Changes to a nanobody modelled against Cas2

The nanobody covered a mixed surface of the bacterial CRISPR-associated endoribonuclease Cas2: a stretch of β-strands with hydrophobic side chains, bordered by loops and by helices bearing charged residues. Binding was never measured, and every structure and outcome described here is a computed prediction.

Target sequence: MRDLILNKYELMWMMVLFDLPVIEKKERKDATEFRKFLLDNGFSMVQYSIYTKLFSGKDACEKYYKMIHDNLPTKGKVDIITITDRQYGNIISYNAGEKRQKKQPEQFLLF

Starting nanobody: EVQLVESGGGLVQAGGSLRLSCVASGISLSGNALAWYRQPPGNERDWVATILGDQTFYADSVKGRFTVSRDNAKNTLYLQMNSLEPEDTATYYCWDFFSRIWGQGTLVTVSS

Structure prediction before any mutation:
């Protein structure tokens, strides 16, 4: 943890969140194609309609913003959130009412 | 269930070499971001090396001596440690950024 923070390699998670219509056949096809596009470009599904990819830094993320923009489905909402690996590890999750917190690679409090 | 199991640690003389392995089960390491950390006796866990896709990153203290690699067919992360120094004595852990789990560790002792 300490050396990753002190090195110039801030690992960044890009999270792509979407809500796409799936009533019409074309809408379902477009949604499937967008999911495939994300998977083909190294994103992984972590929850339904939430896909993530880890990057070596903010600069590595920039070309992916443009690439996603150029491949957006025609309908629906797509949000992109980019956070540090530390922030990712601070995500609080609940499973069936139980609180869970993602583990960190090290318990290192910077902020 | 996802598990990471480290092995390959042991006692080695200064200047020697060891190769550590981290075998994953329940998850594919292909395309994942993985790291080695180490915890010297009585100290905090320190970052050693990261592999992210085809890119590798190293702590300054190990750069040029340690090499991280991955064998996707064997679902295994490796750490090749050369020119070992007594300061490299630690329990070595692998870490998977996606599943956010640690292995149980493998002890490396470098004697002078």

Residues are numbered sequentially along each chain, not by an antibody scheme. In the starting model, the binder's CDR3 lay against target Leu11, Trp13, Ser44, Leu54, Asp85 and Tyr88. CDR2 reached target Tyr9, Phe55 and Ser56, while the framework met target Arg2 and Pro105. A script chose changes to the binder, and each variant was compared with the best design so far, called the parent sequence.

Trial 1. F97I/R100L ranked far worse than the parent sequence. In CDR3, Phe97 had packed against target Leu11, Leu54 and Asp85. Binder Arg100 had formed a salt bridge with target Asp85, leaned on Tyr88 and Lys102, and hydrogen-bonded to the Lys103 backbone. The variant could not be placed reliably. It lacked both an aromatic ring and a positive charge, and either loss could have been responsible.

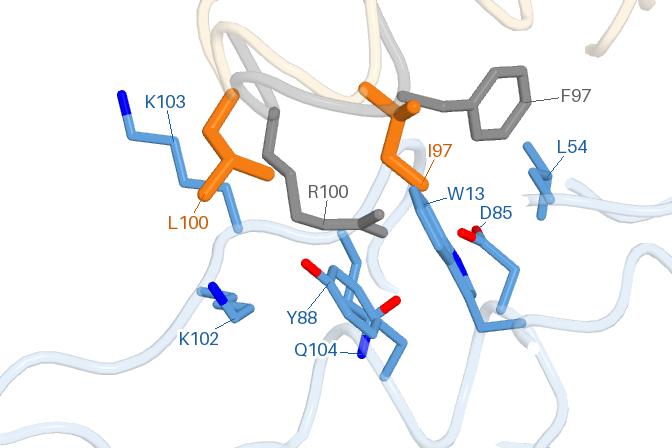
F97I/R100L laid onto the earlier pose near target Leu54, Asp85 and Tyr88, with old side chains gray, new ones orange and target residues blue. Here and below, any dashes link polar atoms that lie close in one sampled model; the description keeps to bonds found in a majority of the models.

Trial 2. F57E scored below the parent sequence. Phe57, in CDR2, had rested on target Tyr9 and Ser56, whereas the glutamate variant's position was uncertain. A charged carboxylate was probably a poor substitute for a nonpolar surface against the tyrosine ring.

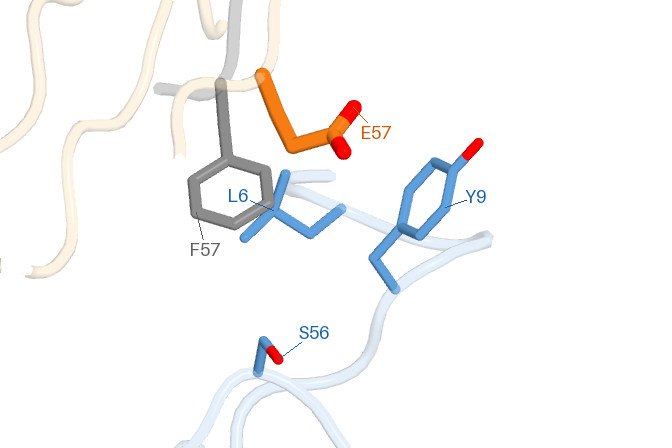
F57E beside target Leu6, Tyr9 and Ser56.

Trial 3. A59R/F97R was expected to be a much weaker binder, and no dependable pose emerged. Ala59 in CDR2 had made no lasting contact, so suspicion fell on binder position 97, where a charge replaced the ring against target Leu11 and Leu54. The two changes were not separated, however.

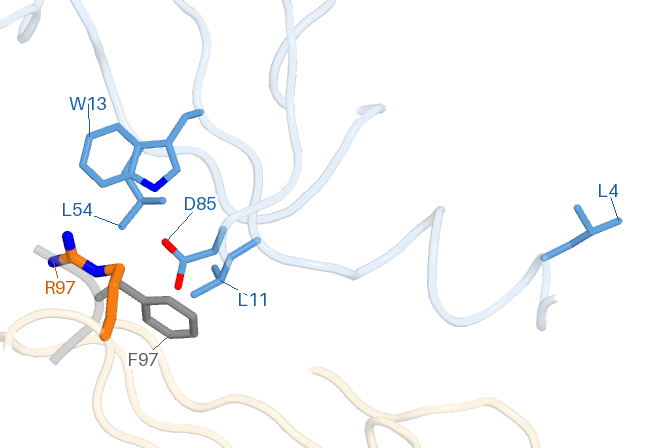
F97R with target Leu11, Trp13, Leu54 and Asp85.

Trial 4. Y58Q/F97Y ranked better and became the parent sequence. CDR2 position 58 had no persistent contact before or after. The binder shifted, with Tyr97 keeping the packing on target Leu11 and Leu54 but not on Asp85. Tyrosine preserved the aromatic ring, yet the contacts did not explain the gain, and neither change could be credited alone.

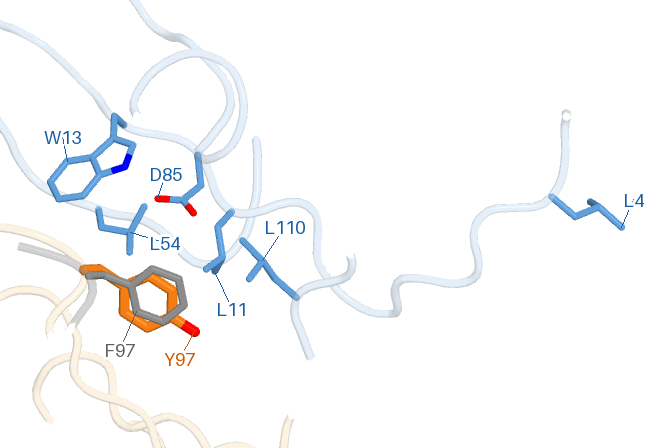
F97Y among target Leu11, Trp13, Leu54 and Asp85.

Trial 5. With Y97S, the design scored far below the parent sequence. Binder Tyr97 had covered target Leu11 and Leu54, and with serine the model found no convincing placement. Both side chains carry a hydroxyl, so the missing ring was the likely cause.

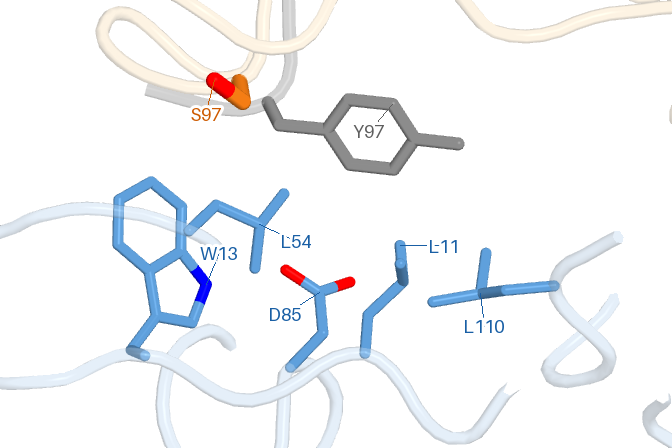
Y97S laid onto the earlier pose, near target Leu11, Trp13 and Leu54.

Trial 6. F98N ranked much worse. Phe98 of CDR3 had packed on target Trp13, Ser44 and Val46, all on strands, and the variant's binding mode was unresolved. A small polar amide presumably covered this largely nonpolar patch poorly and cost more to remove from water.

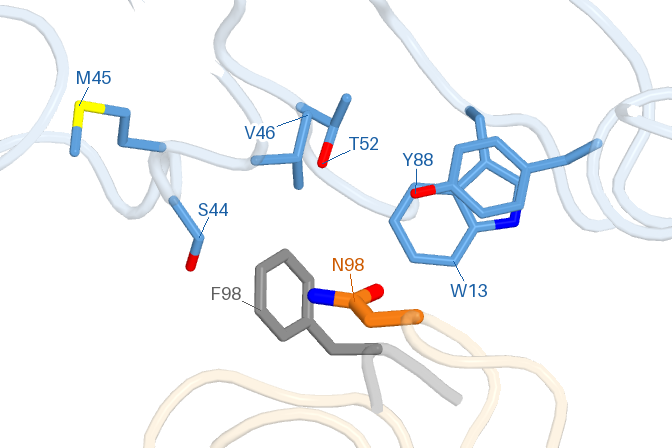
F98N facing target Trp13, Ser44 and Val46.

Trial 7. A weaker binder was expected from S30E/Q55E. CDR1 position 30 made no regular contact in either form, and CDR2 position 55 only grazed target Ser56 as glutamine or glutamate. The pose moved, and neither new negative charge found a partner, but the contacts offered no clear explanation.

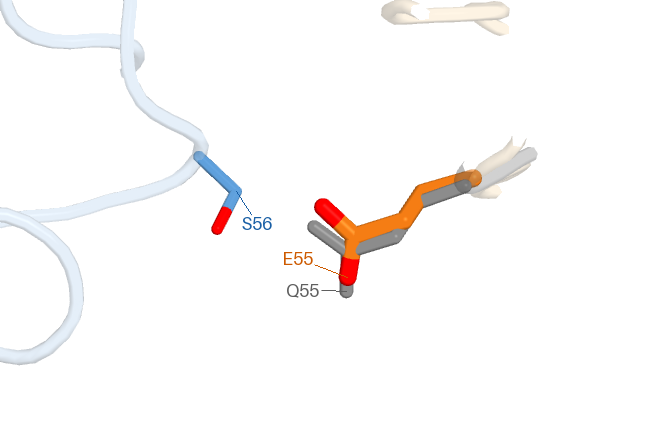
Q55E next to target Ser56.

Trial 8. T50A/F57Q scored well below the parent sequence. In CDR2, neither Thr50 nor Ala50 held a contact. Gln57 gave up the packing that Phe57 had made on target Tyr9 and Ser56, and the binder moved. This agreed with F57E in suggesting that polar side chains suited the site poorly, although T50A may have contributed.

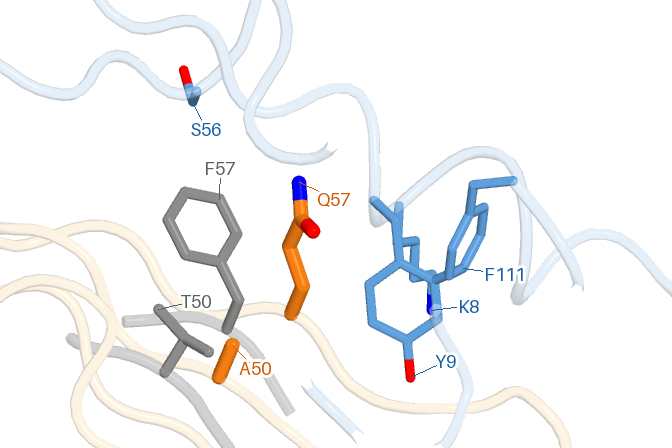
T50A/F57Q near target Lys8, Tyr9 and Ser56.

Trial 9. R100W on its own ranked far worse and left the complex without a trustworthy pose. Tryptophan could in principle pack on target Tyr88, but it could not reproduce the arginine's salt bridge to target Asp85 and might not reach the Lys103 backbone. The site appeared to need arginine's charge and flexible reach more than bulk.

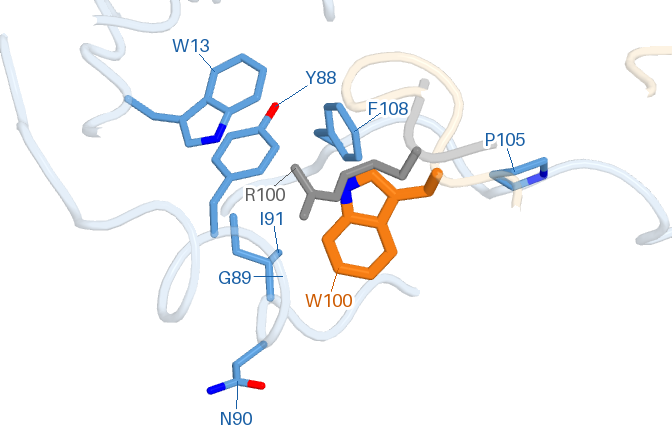
R100W with target Trp13, Tyr88 and Pro105.

Trial 10. F57M/R100L was expected to be a far weaker binder, and its placement was unreliable. It replaced the ring against target Tyr9 and again removed the charge paired with target Asp85. Given the previous trial, losing binder Arg100 could have been enough, so little was learned about methionine at 57.

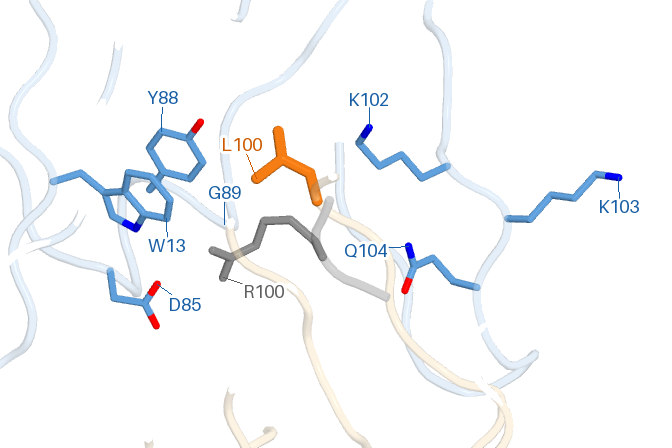
R100L near target Asp85, Tyr88 and Lys103.

Trial 11. F98L scored above the parent sequence and was carried forward. Binder Leu98 still packed on target Trp13 and Ser44, though no longer on Val46. In a shifted pose, its backbone gained a hydrogen bond to target Tyr88. The smaller, still hydrophobic side chain may have let CDR3 settle more comfortably.

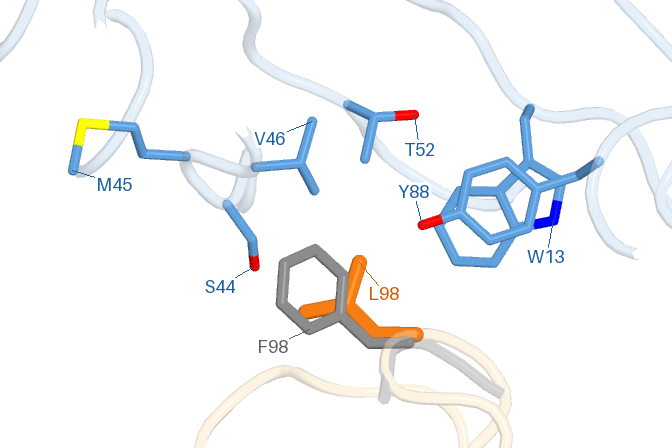
F98L among target Trp13, Ser44, Val46 and Tyr88.

Trial 12. L98R ranked worse. Binder Arg98 stayed on target Trp13 and hydrogen-bonded to both the side chain and backbone of Thr52, but lost the Ser44 contact and the bond to Tyr88. Binder Tyr97, which in the parent sequence also touched target Trp13, exchanged that contact for Asp85. The new hydrogen bonds apparently did not pay for placing a charge on this patch.

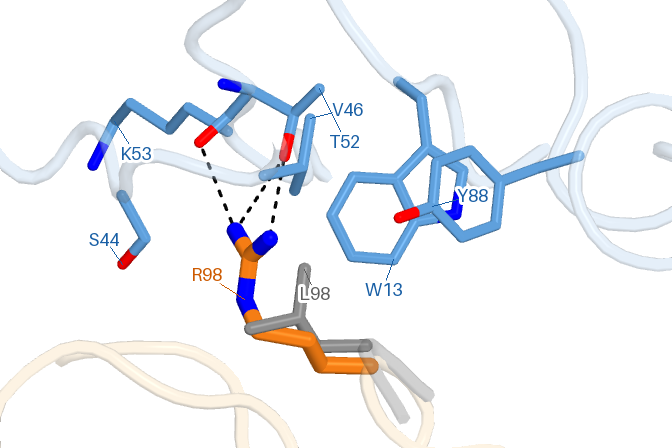
L98R with target Trp13, Ser44 and Thr52.

Trial 13. Q58A/L98I scored below the parent sequence. Binder Ala58 brushed target Tyr9, while Ile98 kept only Trp13, losing Ser44 and the bond to Tyr88. The pose changed, and binder Tyr97 again swapped target Trp13 for Asp85. Isoleucine branches closer to the backbone than leucine and may have fitted less well, but Q58A clouded the comparison.

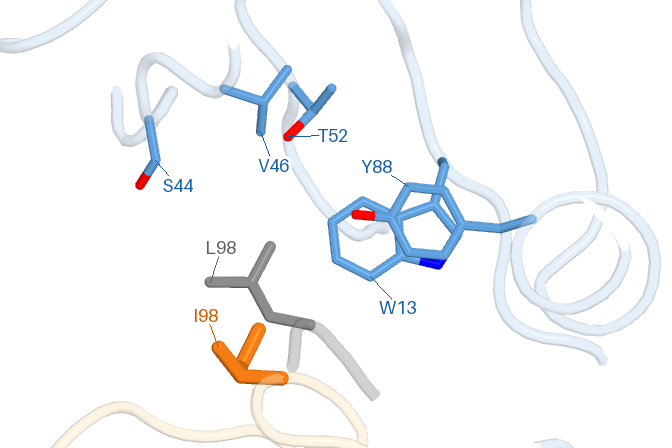
L98I beside target Trp13, Ser44 and Tyr88.

Trial 14. L98V was expected to be a weaker binder. The binder shifted, Val98 kept none of leucine's contacts, and Tyr97 made the same move from target Trp13 to Asp85. Valine was probably too short, suggesting that hydrophobic character had to come with sufficient reach.

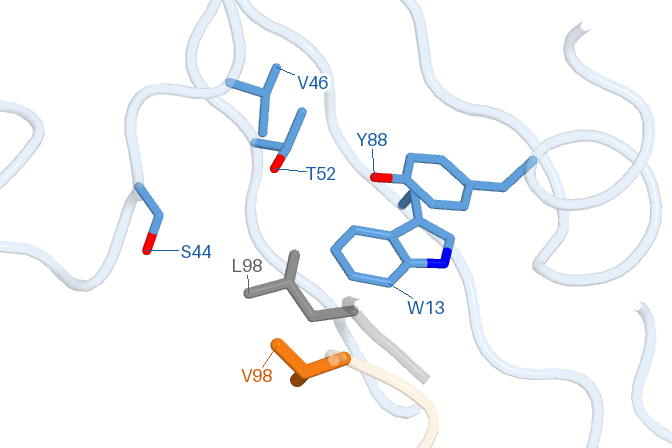
L98V near target Trp13, Ser44 and Val46.

Trial 15. T50K/L52N ranked far worse, with no settled binding mode. In CDR2, Leu52 had packed on target Leu54, Phe55 and Ser56, while Thr50 had held no contact. Making the leucine polar plausibly spoiled that packing, though the long, charged lysine could also have interfered.

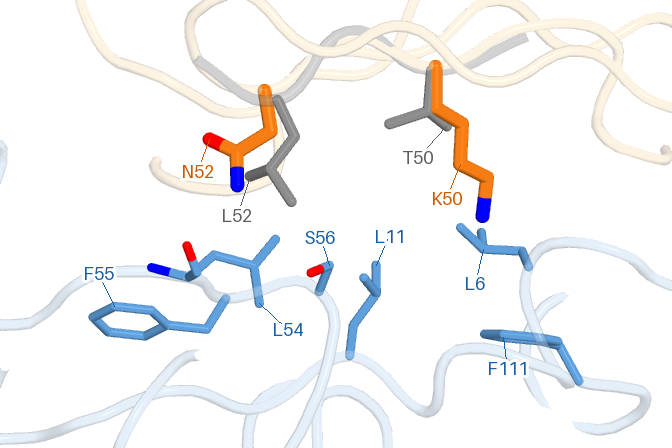
T50K/L52N laid onto the earlier pose, by target Leu54, Phe55 and Ser56.

Trial 16. F57W/R100W scored far below the parent sequence and could not be positioned with confidence. In that parent, binder Phe57 touched target Tyr9, and Arg100 paired with target Asp85 and packed on Tyr88. Because R100W had already cost heavily alone, the effect of a larger ring at 57 remained unknown.

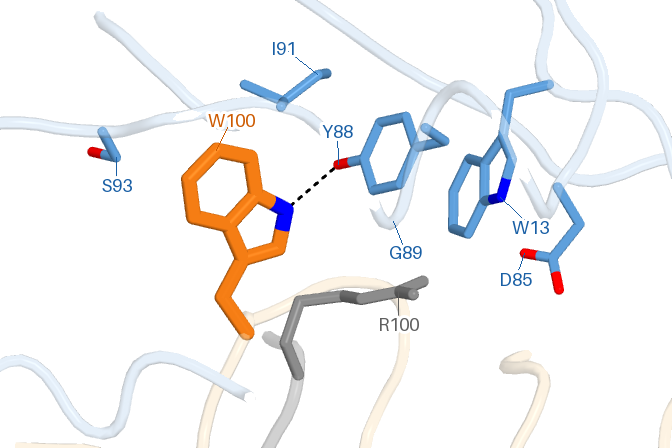
R100W near target Trp13, Asp85 and Tyr88.

Trial 17. F57L was expected to be a stronger binder and became the parent sequence. Binder Leu57 kept the packing on target Tyr9, which framework Trp47 now joined. Framework Glu44 gained packing and a salt bridge with target Arg2, while binder Leu52 lost target Phe55. An aromatic ring was thus dispensable here, and the smaller hydrophobe may have allowed the framework closer.

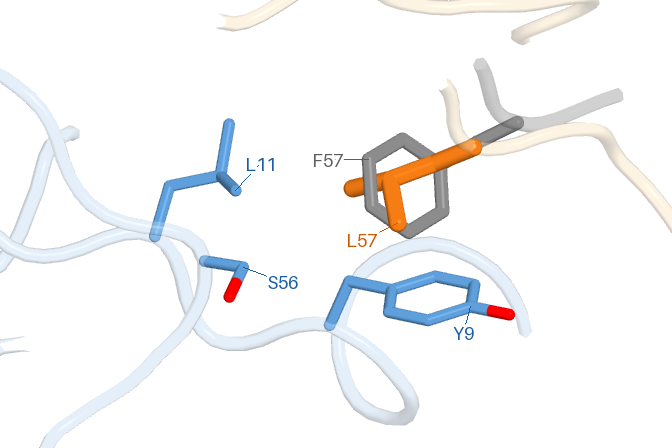
F57L with target Tyr9, Leu11 and Ser56.

Trial 18. Y97Q ranked much worse, and the model gave no firm pose. Binder Tyr97 had by now spanned target Leu11, Trp13, Leu54 and Asp85. Glutamine is longer than serine but fared poorly too, supporting a need for a broad ring rather than polar length.

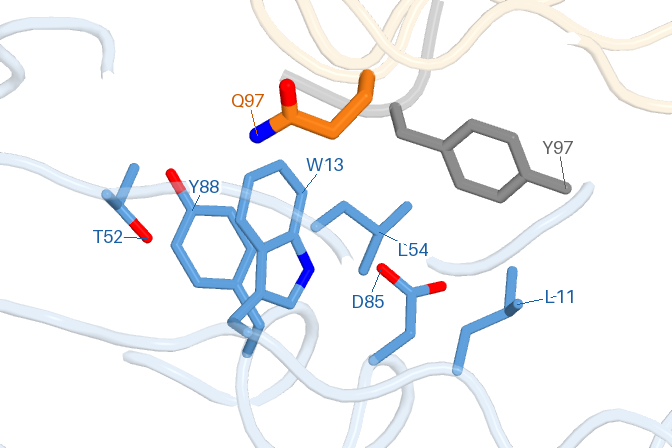
Y97Q laid onto the earlier pose, among target Leu11, Trp13, Leu54 and Asp85.

Trial 19. L98R, applied to the parent sequence containing Leu57, scored far below it. Binder Arg98 left target Trp13 and Ser44 and hydrogen-bonded to Ser93 instead. As the binder moved, its Glu44 lost target Arg2 and its Leu52 lost target Ser56. Arginine again seemed to seek polar partners at the expense of packing, this time with wider disruption.

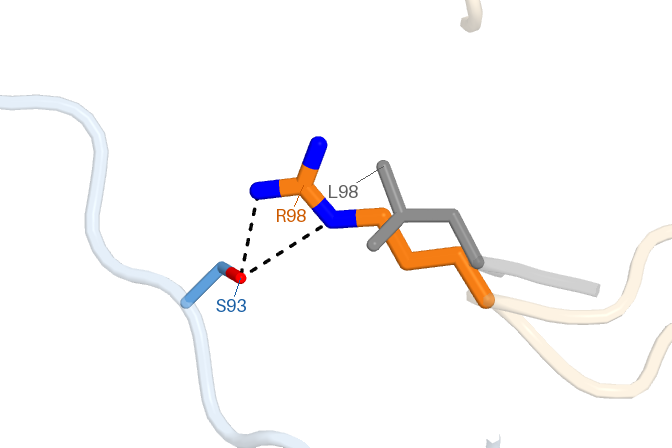
L98R and target Ser93, with the old binder laid onto the new pose.

The best design came from trial 17 and carried F57L/Y58Q/F97Y/F98L. It ranked far better than the starting nanobody, and its interface was predicted with confidence.

Final nanobody: EVQLVESGGGLVQAGGSLRLSCVASGISLSGNALAWYRQPPGNERDWVATILGDQTLQADSVKGRFTVSRDNAKNTLYLQMNSLEPEDTATYYCWDYLSRIWGQGTLVTVSS

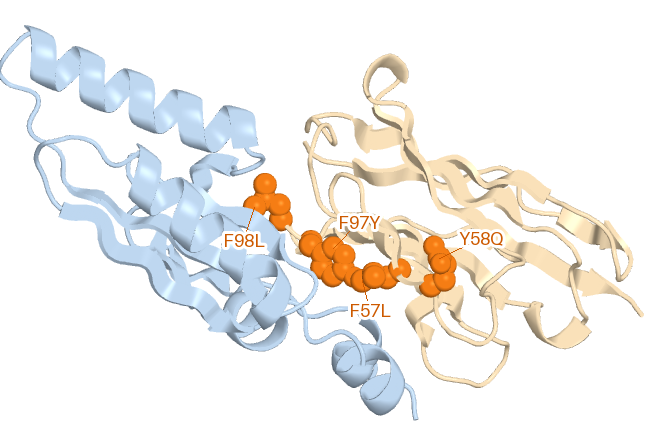
The whole final complex, with the target pale blue, the binder pale orange and side chains that differ from the start as orange spheres.

For this target, the predictions favored three features in CDR3: an aromatic ring at 97 over target Leu11, Trp13 and Leu54; leucine at 98 against target Trp13 and Ser44; and arginine at 100 to pair with target Asp85 and lie along Tyr88. In CDR2 they favored leucine over phenylalanine at 57, against target Tyr9. Keeping binder Leu52 on target Leu54 and Ser56 also seemed advisable, though it was never changed alone.

Other modelled contacts went untested. Binder Glu44 and Asp46 paired with target Arg2, Asp60 with target Lys8, and Trp47 packed on target Leu6 and Tyr9. Binder Tyr37, Trp95 and Trp102 gathered around target Pro105.

The predictions argued against polar or charged side chains at binder positions 57, 97 and 98, against short or β-branched ones at 98, and against giving up Arg100. Overall, they favored hydrophobic side chains of fitting size and shape, with a positive charge placed where the target offered an acidic partner.